# Designing a nanobody against a bacterial thioredoxin-like protein

The target is a bacterial thioredoxin-like fold domain-containing protein.

Target sequence: MKIEVLGPGCKRCDQLYDNVKSAILGDEGATGIHLEKINDIHYFAKMGVFMTPGLIINGKTVSAGKVLSVEEIKAKIKENL

Starting nanobody, numbered sequentially along the chain: QVQLQESGGGLVQAGGSLRLSCAASGRLSSDYYMGWFRQAPGTEREFVAAIRVSDGSTYYADSVKGRFTISIDKAKNTVYLQMNSLKPEDTAVYYCAALERYSPYRMVTYWGQGTQVTVSS

Here is the predicted structure of the unmutated complex.
């Protein structure tokens, strides 16, 4: 599973990234998850992320413009297994 | 400051076509994206299509691929969304958007006011 956090490096983007890390660490089935930060406007537009931060799971945009909670991220991960 | 004004919305029968326009005024950089989003009542705003102004590269949501075409008239700073084979589920307020990098650490997004598209069965 590949998870990408899209953003220009703002505080909200860092908070989302930290929340994703917490969701992965708190999930016993989370082995093999590759987590990456992306700061590339061309990729944002390609993925339809016109409001950052964006969250991409396995190439699918699951959220944009929001700082999801740890629990919301766990739910999104589960939905995309 | 950038202003975006949509037009071309309306009521159309399923299977019909509409063309939306979005005129941009104000200062935009030489390399930015224009796009369309839509929002139906009780839902989140959904990506529809985007175009890179500098090279004309286009991107589409899966739900509209093959039916919708985004294009741009750079001389008029106007972006178009040609919507063919319309379905009732395409009913929404359609928003024009522009996305540009303001600085290495900051993006700016501009939004239009929206135009209603209603597709009746």
């Amino acid at each position: 599973m590949k998870i990408e956090v899209l953003g220009p490096g703002c505080k909200r983007c860092d908070q989302l990234y930290d929340n994703v890390k917490s969701a992965i660490l708190g999930d016993e089935g989370a082995t093999g998850i590759h987590l990456e930060k992306i700061n590339d406007i061309h990729y944002f537009a390609k993925m339809g992320v016109f409001m950052t931060p964006g969250l991409i799971i396995n190439g699918k945009t699951v959220s944009a413009g929001k700082v999801l909670s740890v629990e919301e991220i766990k739910a999104k991960i589960k939905e995309n297994l | 400051q950038v202003q975006l004004q949509e037009s071309g919305g309306g009521l159309v029968q399923a299977g019909g076509s509409l063309r939306l326009s979005c005129a941009a005024s104000g200062r935009l950089s030489s390399d930015y994206y224009m796009g369309w989003f839509r929002q139906a009542p009780g839902t989140e705003r959904e990506f529809v299509a985007a175009i890179r102004v500098s090279d004309g590269s286009t991107y589409y949501a899966d739900s509209v691929k093959g039916r919708f075409t985004i294009s741009i008239d750079k001389a008029k700073n106007t972006v178009y969304l040609q919507m063919n084979s319309l379905k009732p589920e395409d009913t929404a307020v359609y928003y024009c958007a522009a996305l540009e990098r303001y600085s290495p650490y900051r993006m700016v997004t501009y939004w239009g006011q929206g135009t209603q598209v209603t597709v009746s069965s």

All structures here are computed, and each change in binding reflects how a prediction model rates the variant's interface, not a measurement.

## The CDR loops around target I41 and F50

Step 1 makes four substitutions in the binder: R to K at position 52, A to F at 98, L to M at 99 and R to L at 106. The variant ranks far lower than the starting design, our reference. Binder L99 in CDR3 originally rests against target I41 and F50, while the other three only graze the target. The variant cannot be placed reliably, so its contacts are unknown and no single substitution can be blamed.

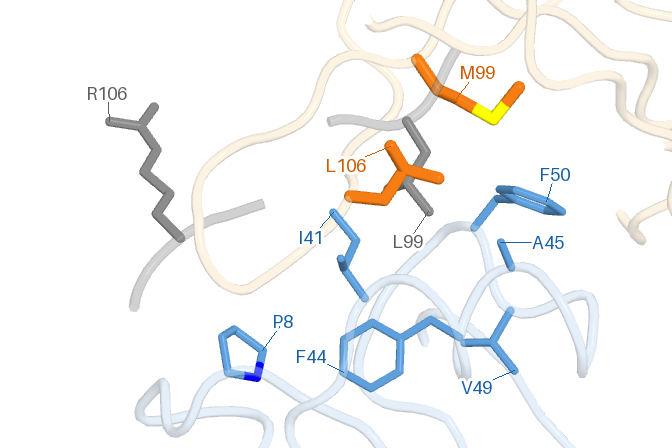
L to M at 99 and R to L at 106 near target P8, I41 and F50, with old side chains gray, new ones orange and target residues blue. Here and below, any dashes link polar atoms that lie close in one sampled model; the description keeps to bonds found in a majority of the models.

Step 2 changes G to N at position 35 in CDR1, and predicted affinity decreases sharply. Binder G35 lies just within reach of target F50, but with asparagine no dependable complex emerges. Glycine has no side chain, so the replacement may crowd the aromatic ring.

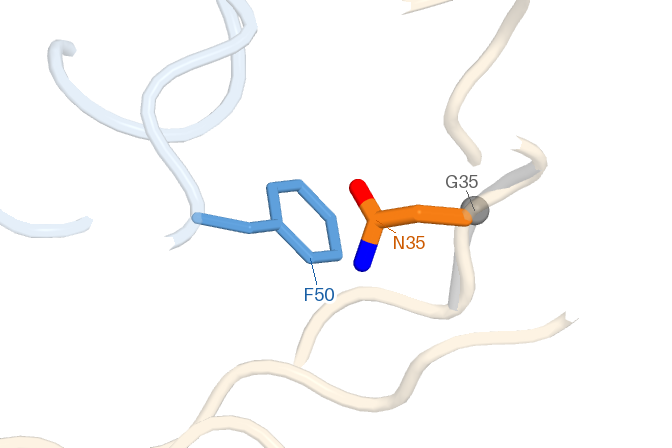
G to N at 35 beside target F50, overlaid on the reference pose.

Step 3 combines S to Y at position 29, L to E at 99, R to F at 101 and Y to D at 105. This is expected to reduce affinity greatly, and the binding mode becomes uncertain. Glutamate puts a charge where leucine meets hydrophobic target I41 and F50, and phenylalanine cannot reproduce the hydrogen bond from binder R101 to target N39. Both are plausible costs, though neither is isolated.

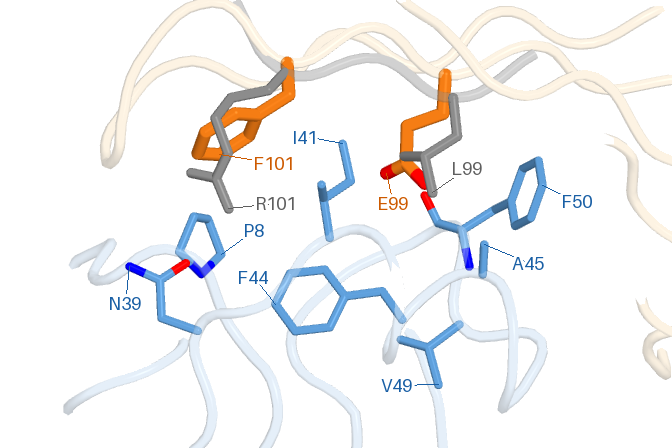
L to E at 99 and R to F at 101 near target N39, I41 and F50.

In step 4, M to W at position 107 in CDR3 ranks lower. Methionine lies against target P8, I41 and F44. Tryptophan keeps these partners and reaches target N39, but binder R101 loses its hydrogen bond to that residue. The rigid ring may disturb a spot that suits a flexible chain.

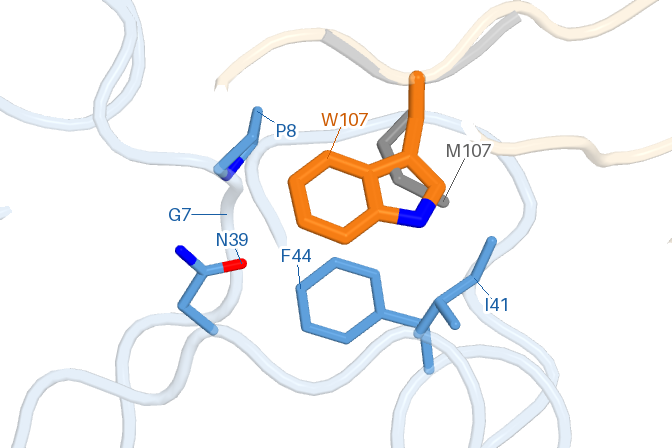
M to W at 107 among target P8, N39, I41 and F44.

Step 5 tries G to M at position 35, and predicted affinity decreases. The light contact with target F50 gives way to an uncertain pose. Methionine is nonpolar, unlike asparagine, which suggests that the difficulty here is space.

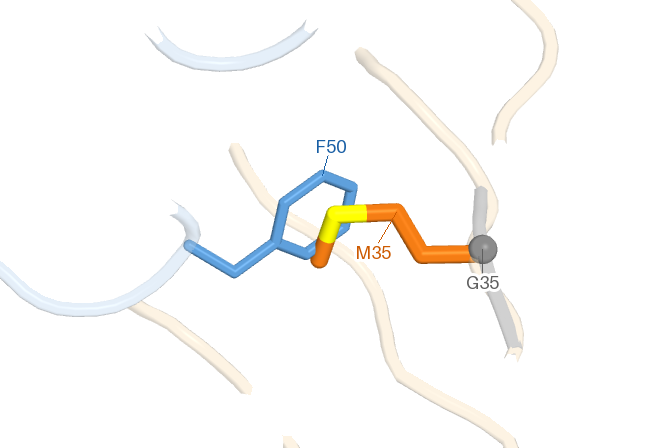
G to M at 35 next to target F50, superimposed on the reference pose.

## The target's H42 helix and the adjoining loop

Step 6 introduces Y to N at position 33, A to I at 50, Y to Q at 59 and T to M at 109. The result ranks far lower. In the reference, binder Y33 covers target I41, H42, A45 and F50 and hydrogen-bonds to H42. Binder A50 meets target F50, binder Y59 meets target K46, and binder T109 hydrogen-bonds to the backbone of target F50. With all these supports altered, no reliable pose remains, and their effects cannot be separated.

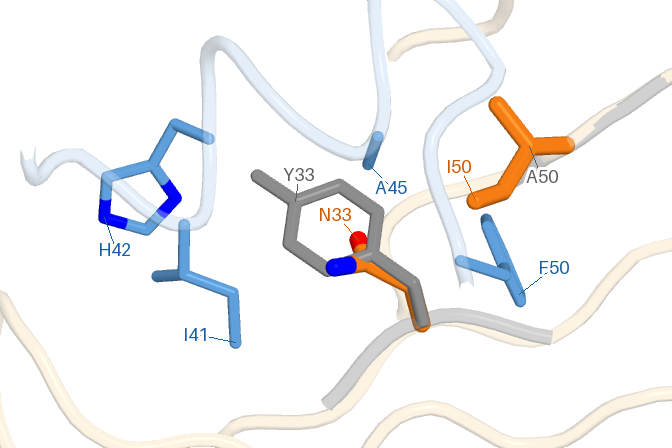
Y to N at 33 and A to I at 50 near target I41, H42, A45 and F50, overlaid on the reference pose.

Step 7 brings Y to S at position 33, P to L at 104, Y to W at 105 and T to R at 109. Predicted affinity decreases steeply, again without a trustworthy complex. Serine offers little of tyrosine's surface, and arginine replaces the hydroxyl that bonds to the target backbone. The substitutions at 104 and 105, which originally skim target P8, may also reshape CDR3.

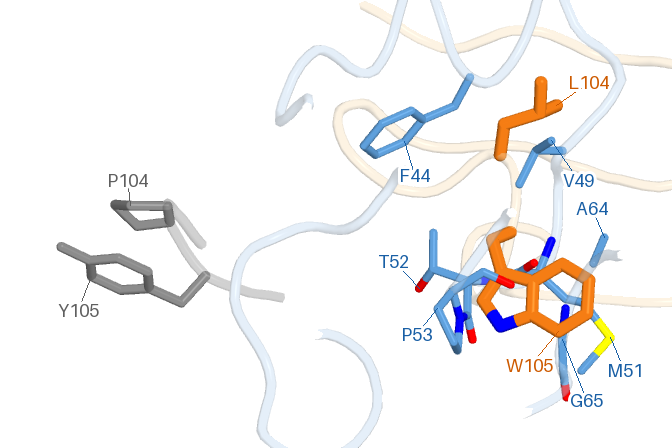
P to L at 104 and Y to W at 105 near target F44, M51 and T52, placed on the reference pose.

Step 8 pairs A to V at position 97 with L to M at 99, which is expected to enhance affinity. Valine keeps alanine's contact with target F50 using a larger nonpolar group. Methionine retains target I41 and F50 and extends to A45, while binder M107 gains target T52. The pair probably fills the hydrophobic interface better, though neither earns the credit alone. This variant becomes the reference.

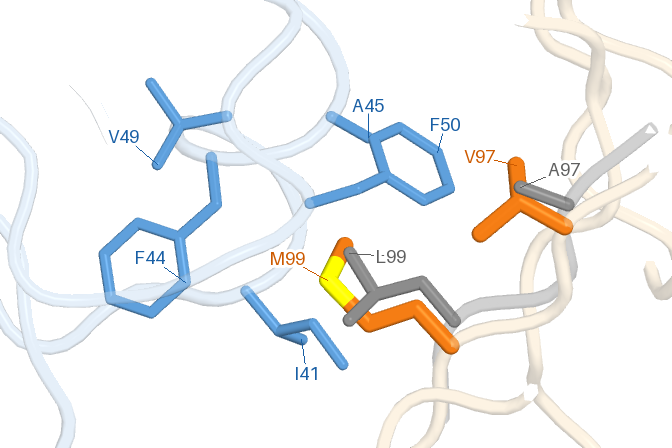
A to V at 97 and L to M at 99 near target I41, A45 and F50.

Step 9 substitutes T to V at position 109 and ranks lower. Valine has nearly threonine's shape but no hydroxyl, so the hydrogen bond to the backbone of target F50 disappears and only a glancing contact remains. Elsewhere, binder M99 gains target F44 and binder Y33 loses target I41. The missing hydrogen bond is the likeliest cost.

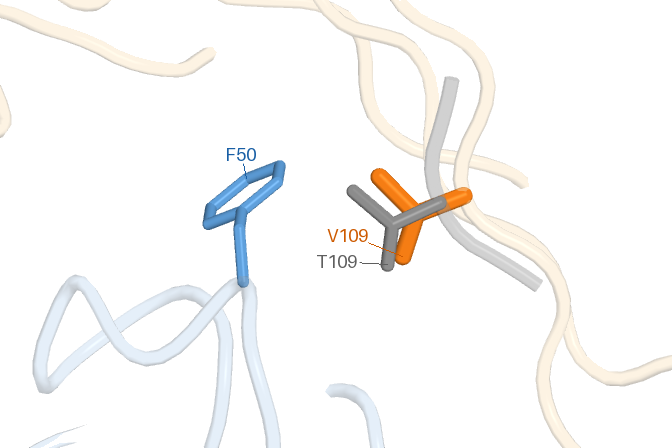
T to V at 109 beside target F50.

Step 10 makes D to E at position 31 and Y to W at 33, leaving predicted affinity about the same. Both acidic residues merely brush target H42. Tryptophan preserves the hydrogen bond to H42 and the contacts with target A45 and F50, but loses I41. The larger ring brings no evident benefit, and the reference stays.

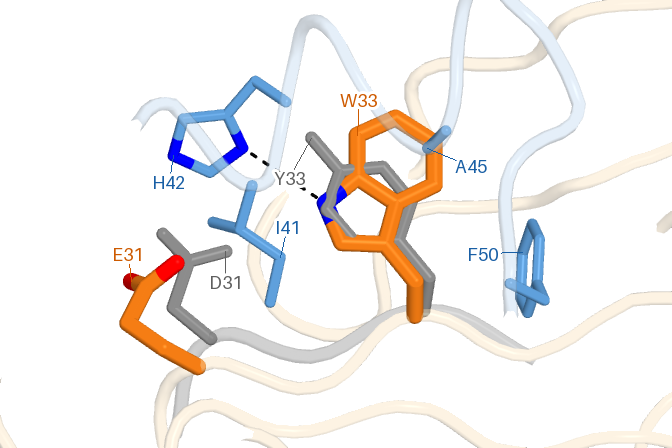
D to E at 31 and Y to W at 33 near target I41, H42, A45 and F50.

With Y to I at position 33 in step 11, predicted affinity increases. Isoleucine gives up target H42, including the hydrogen bond, but holds target I41, A45 and F50, and binder A50 now reaches target A45. The salt bridge from binder E44 to target K66 is lost, as are the contacts of binder M99 with target A45 and binder M107 with target T52. A compact, branched hydrophobe apparently fits well enough to outweigh these losses, and I33 is carried forward.

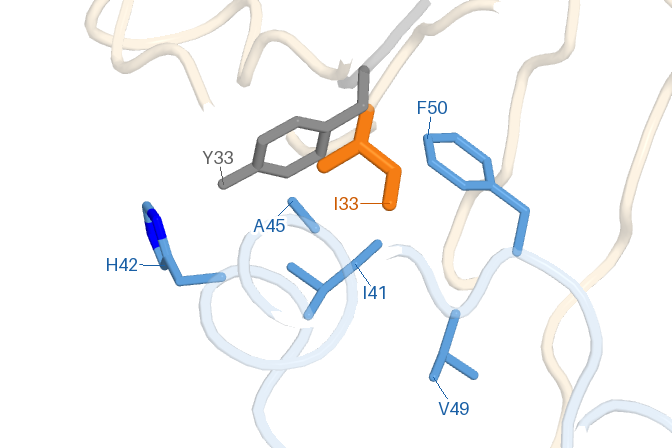
Y to I at 33 among target I41, H42, A45 and F50.

## CDR1, CDR2 and the edges of the interface

Step 12 tests G to L at position 35, which ranks far lower. Glycine sits at the edge of target F50, whereas the leucine variant finds no convincing placement. Polar and nonpolar replacements alike now point to a lack of room.

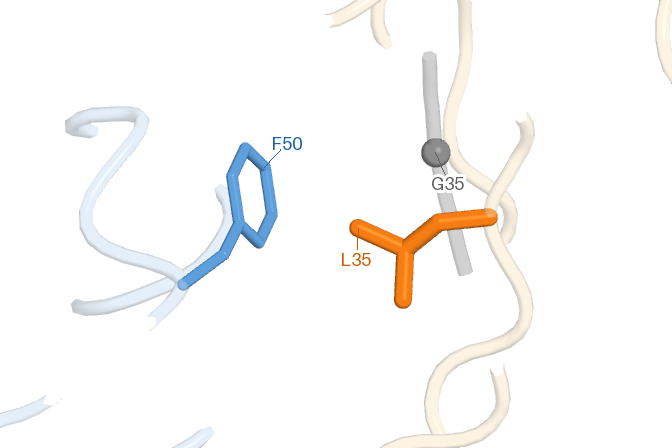
G to L at 35 beside target F50.

Step 13, Y to R at position 32 in CDR1, is expected to enhance affinity. Tyrosine only grazes target I41, and arginine makes no consistent contact, so the contacts do not explain the gain. The variant becomes the reference.

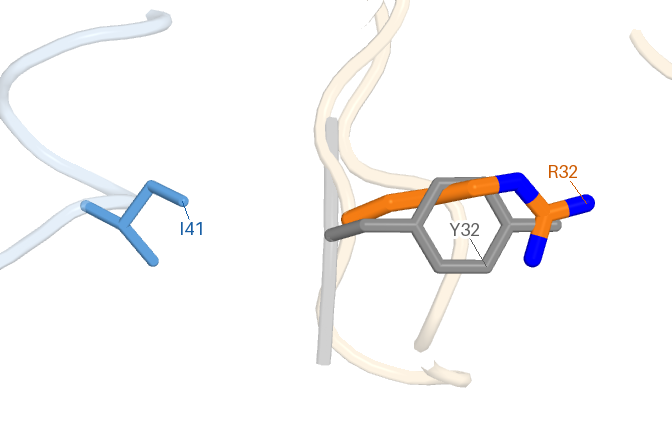
Y to R at 32 near target I41.

Step 14 changes R to I at position 52 in CDR2 and ranks about level. By now, binder R52 leans on target H42 and hydrogen-bonds to it. Isoleucine instead makes nonpolar contact with target I41, H42 and A45, while binder D55 takes over hydrogen bonding to H42 and framework F47 reaches target F50. However, binder I33 loses target F44, and binder M107 loses target I41 and F44. Gains and losses seem to cancel, and the reference is unchanged.

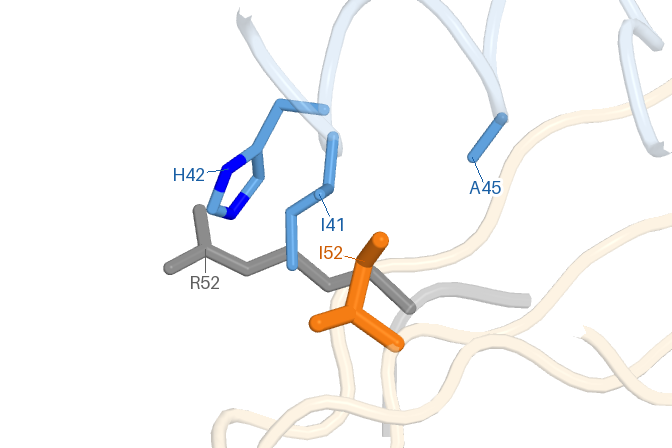
R to I at 52 against target I41, H42 and A45.

Step 15 combines G to Q at position 35, A to D at 50, M to L at 107 and T to I at 109. Predicted affinity decreases markedly, and the pose is unresolved. Glutamine fills the seemingly tight position 35, aspartate brings charge to target A45 and F50, and isoleucine lacks threonine's hydrogen-bonding group. Any of these could contribute, as could the reshaped side chain facing target P8, I41 and F44.

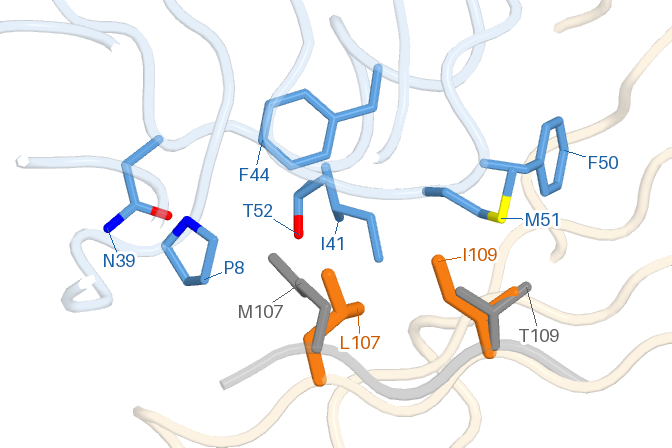
M to L at 107 and T to I at 109 near target P8, F44, F50 and M51, overlaid on the reference pose.

Step 16 makes R to D at position 32, R to I at 52, S to G at 54 and Y to I at 102. The variant ranks higher and becomes the reference. Binder I52 lies against target I41 and H42, and again binder D55 bonds to H42 and binder F47 reaches target F50. Binder R101 loses its hydrogen bond to target N39. The new residues at 32, 54 and 102 make no lasting target contact. Since I52 alone is neutral, they probably contribute indirectly or in combination with it.

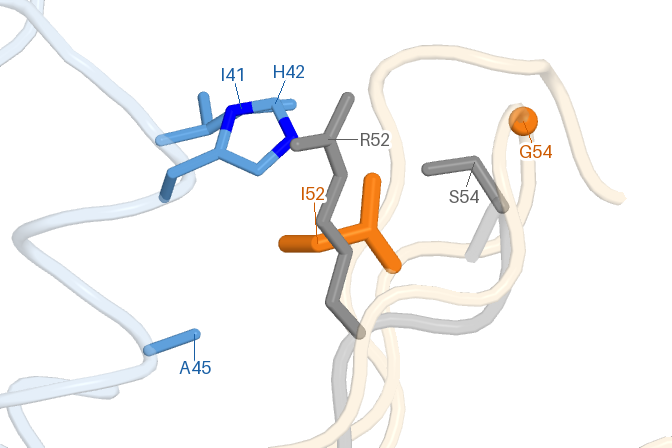
R to I at 52 and S to G at 54 near target I41, H42 and A45.

Step 17 pairs Y to R at position 59 with Y to K at 105, and is expected to reduce affinity. Binder Y59 spans target H42, A45 and K46. Arginine loses H42 and sets a positive charge beside K46, which may be unfavorable. Binder K105 keeps tyrosine's contact with target G9 and adds a backbone-to-backbone hydrogen bond with target C10, while binder I33 loses target A45. The new bond evidently does not compensate, and both tyrosines stay.

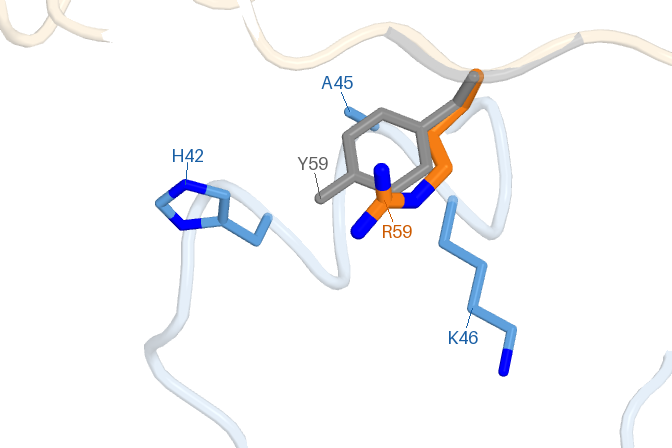
Y to R at 59 beside target H42, A45 and K46.

## The whole interface

The best design is that of step 16, which ranks far higher than the start and has a confidently predicted interface. It carries D32, I33, I52, G54, V97, M99 and I102.

Final sequence: QVQLQESGGGLVQAGGSLRLSCAASGRLSSDDIMGWFRQAPGTEREFVAAIIVGDGSTYYADSVKGRFTISIDKAKNTVYLQMNSLKPEDTAVYYCVAMERISPYRMVTYWGQGTQVTVSS

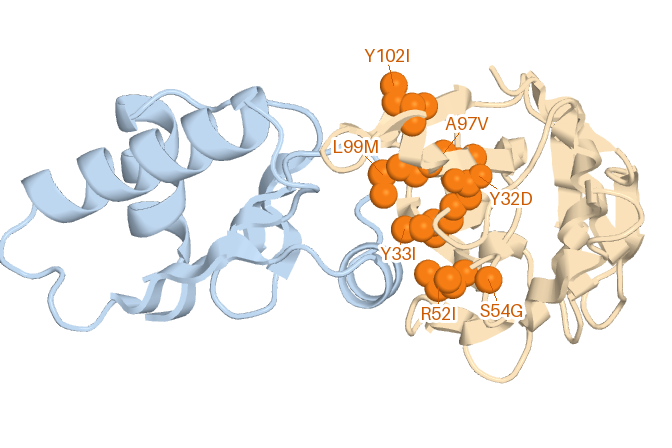
The final complex, with the target pale blue, the binder pale orange and side chains that differ from the start as orange spheres.

The predictions favor a close hydrophobic fit around target F50 and the helix face bearing I41, F44 and A45. Binder I33, A50, V97 and M99 supply small to medium nonpolar side chains, and framework F37 and F47 add aromatic contacts with target F50. Flexible binder M107 suits the patch formed by target P8, I41 and F44.

At the margins, the predictions favor threonine at binder position 109, whose hydroxyl bonds to the target backbone. Target H42 is met by nonpolar I52, hydrogen-bonding D55 and aromatic Y59 of the binder, although the tyrosines at 59 and 105 are only ever replaced alongside other residues.

The clearest things to avoid are a side chain at binder position 35, tryptophan at 107 and loss of the hydroxyl at 109. Charges facing the hydrophobic center also look unfavorable, though that evidence comes only from combined substitutions.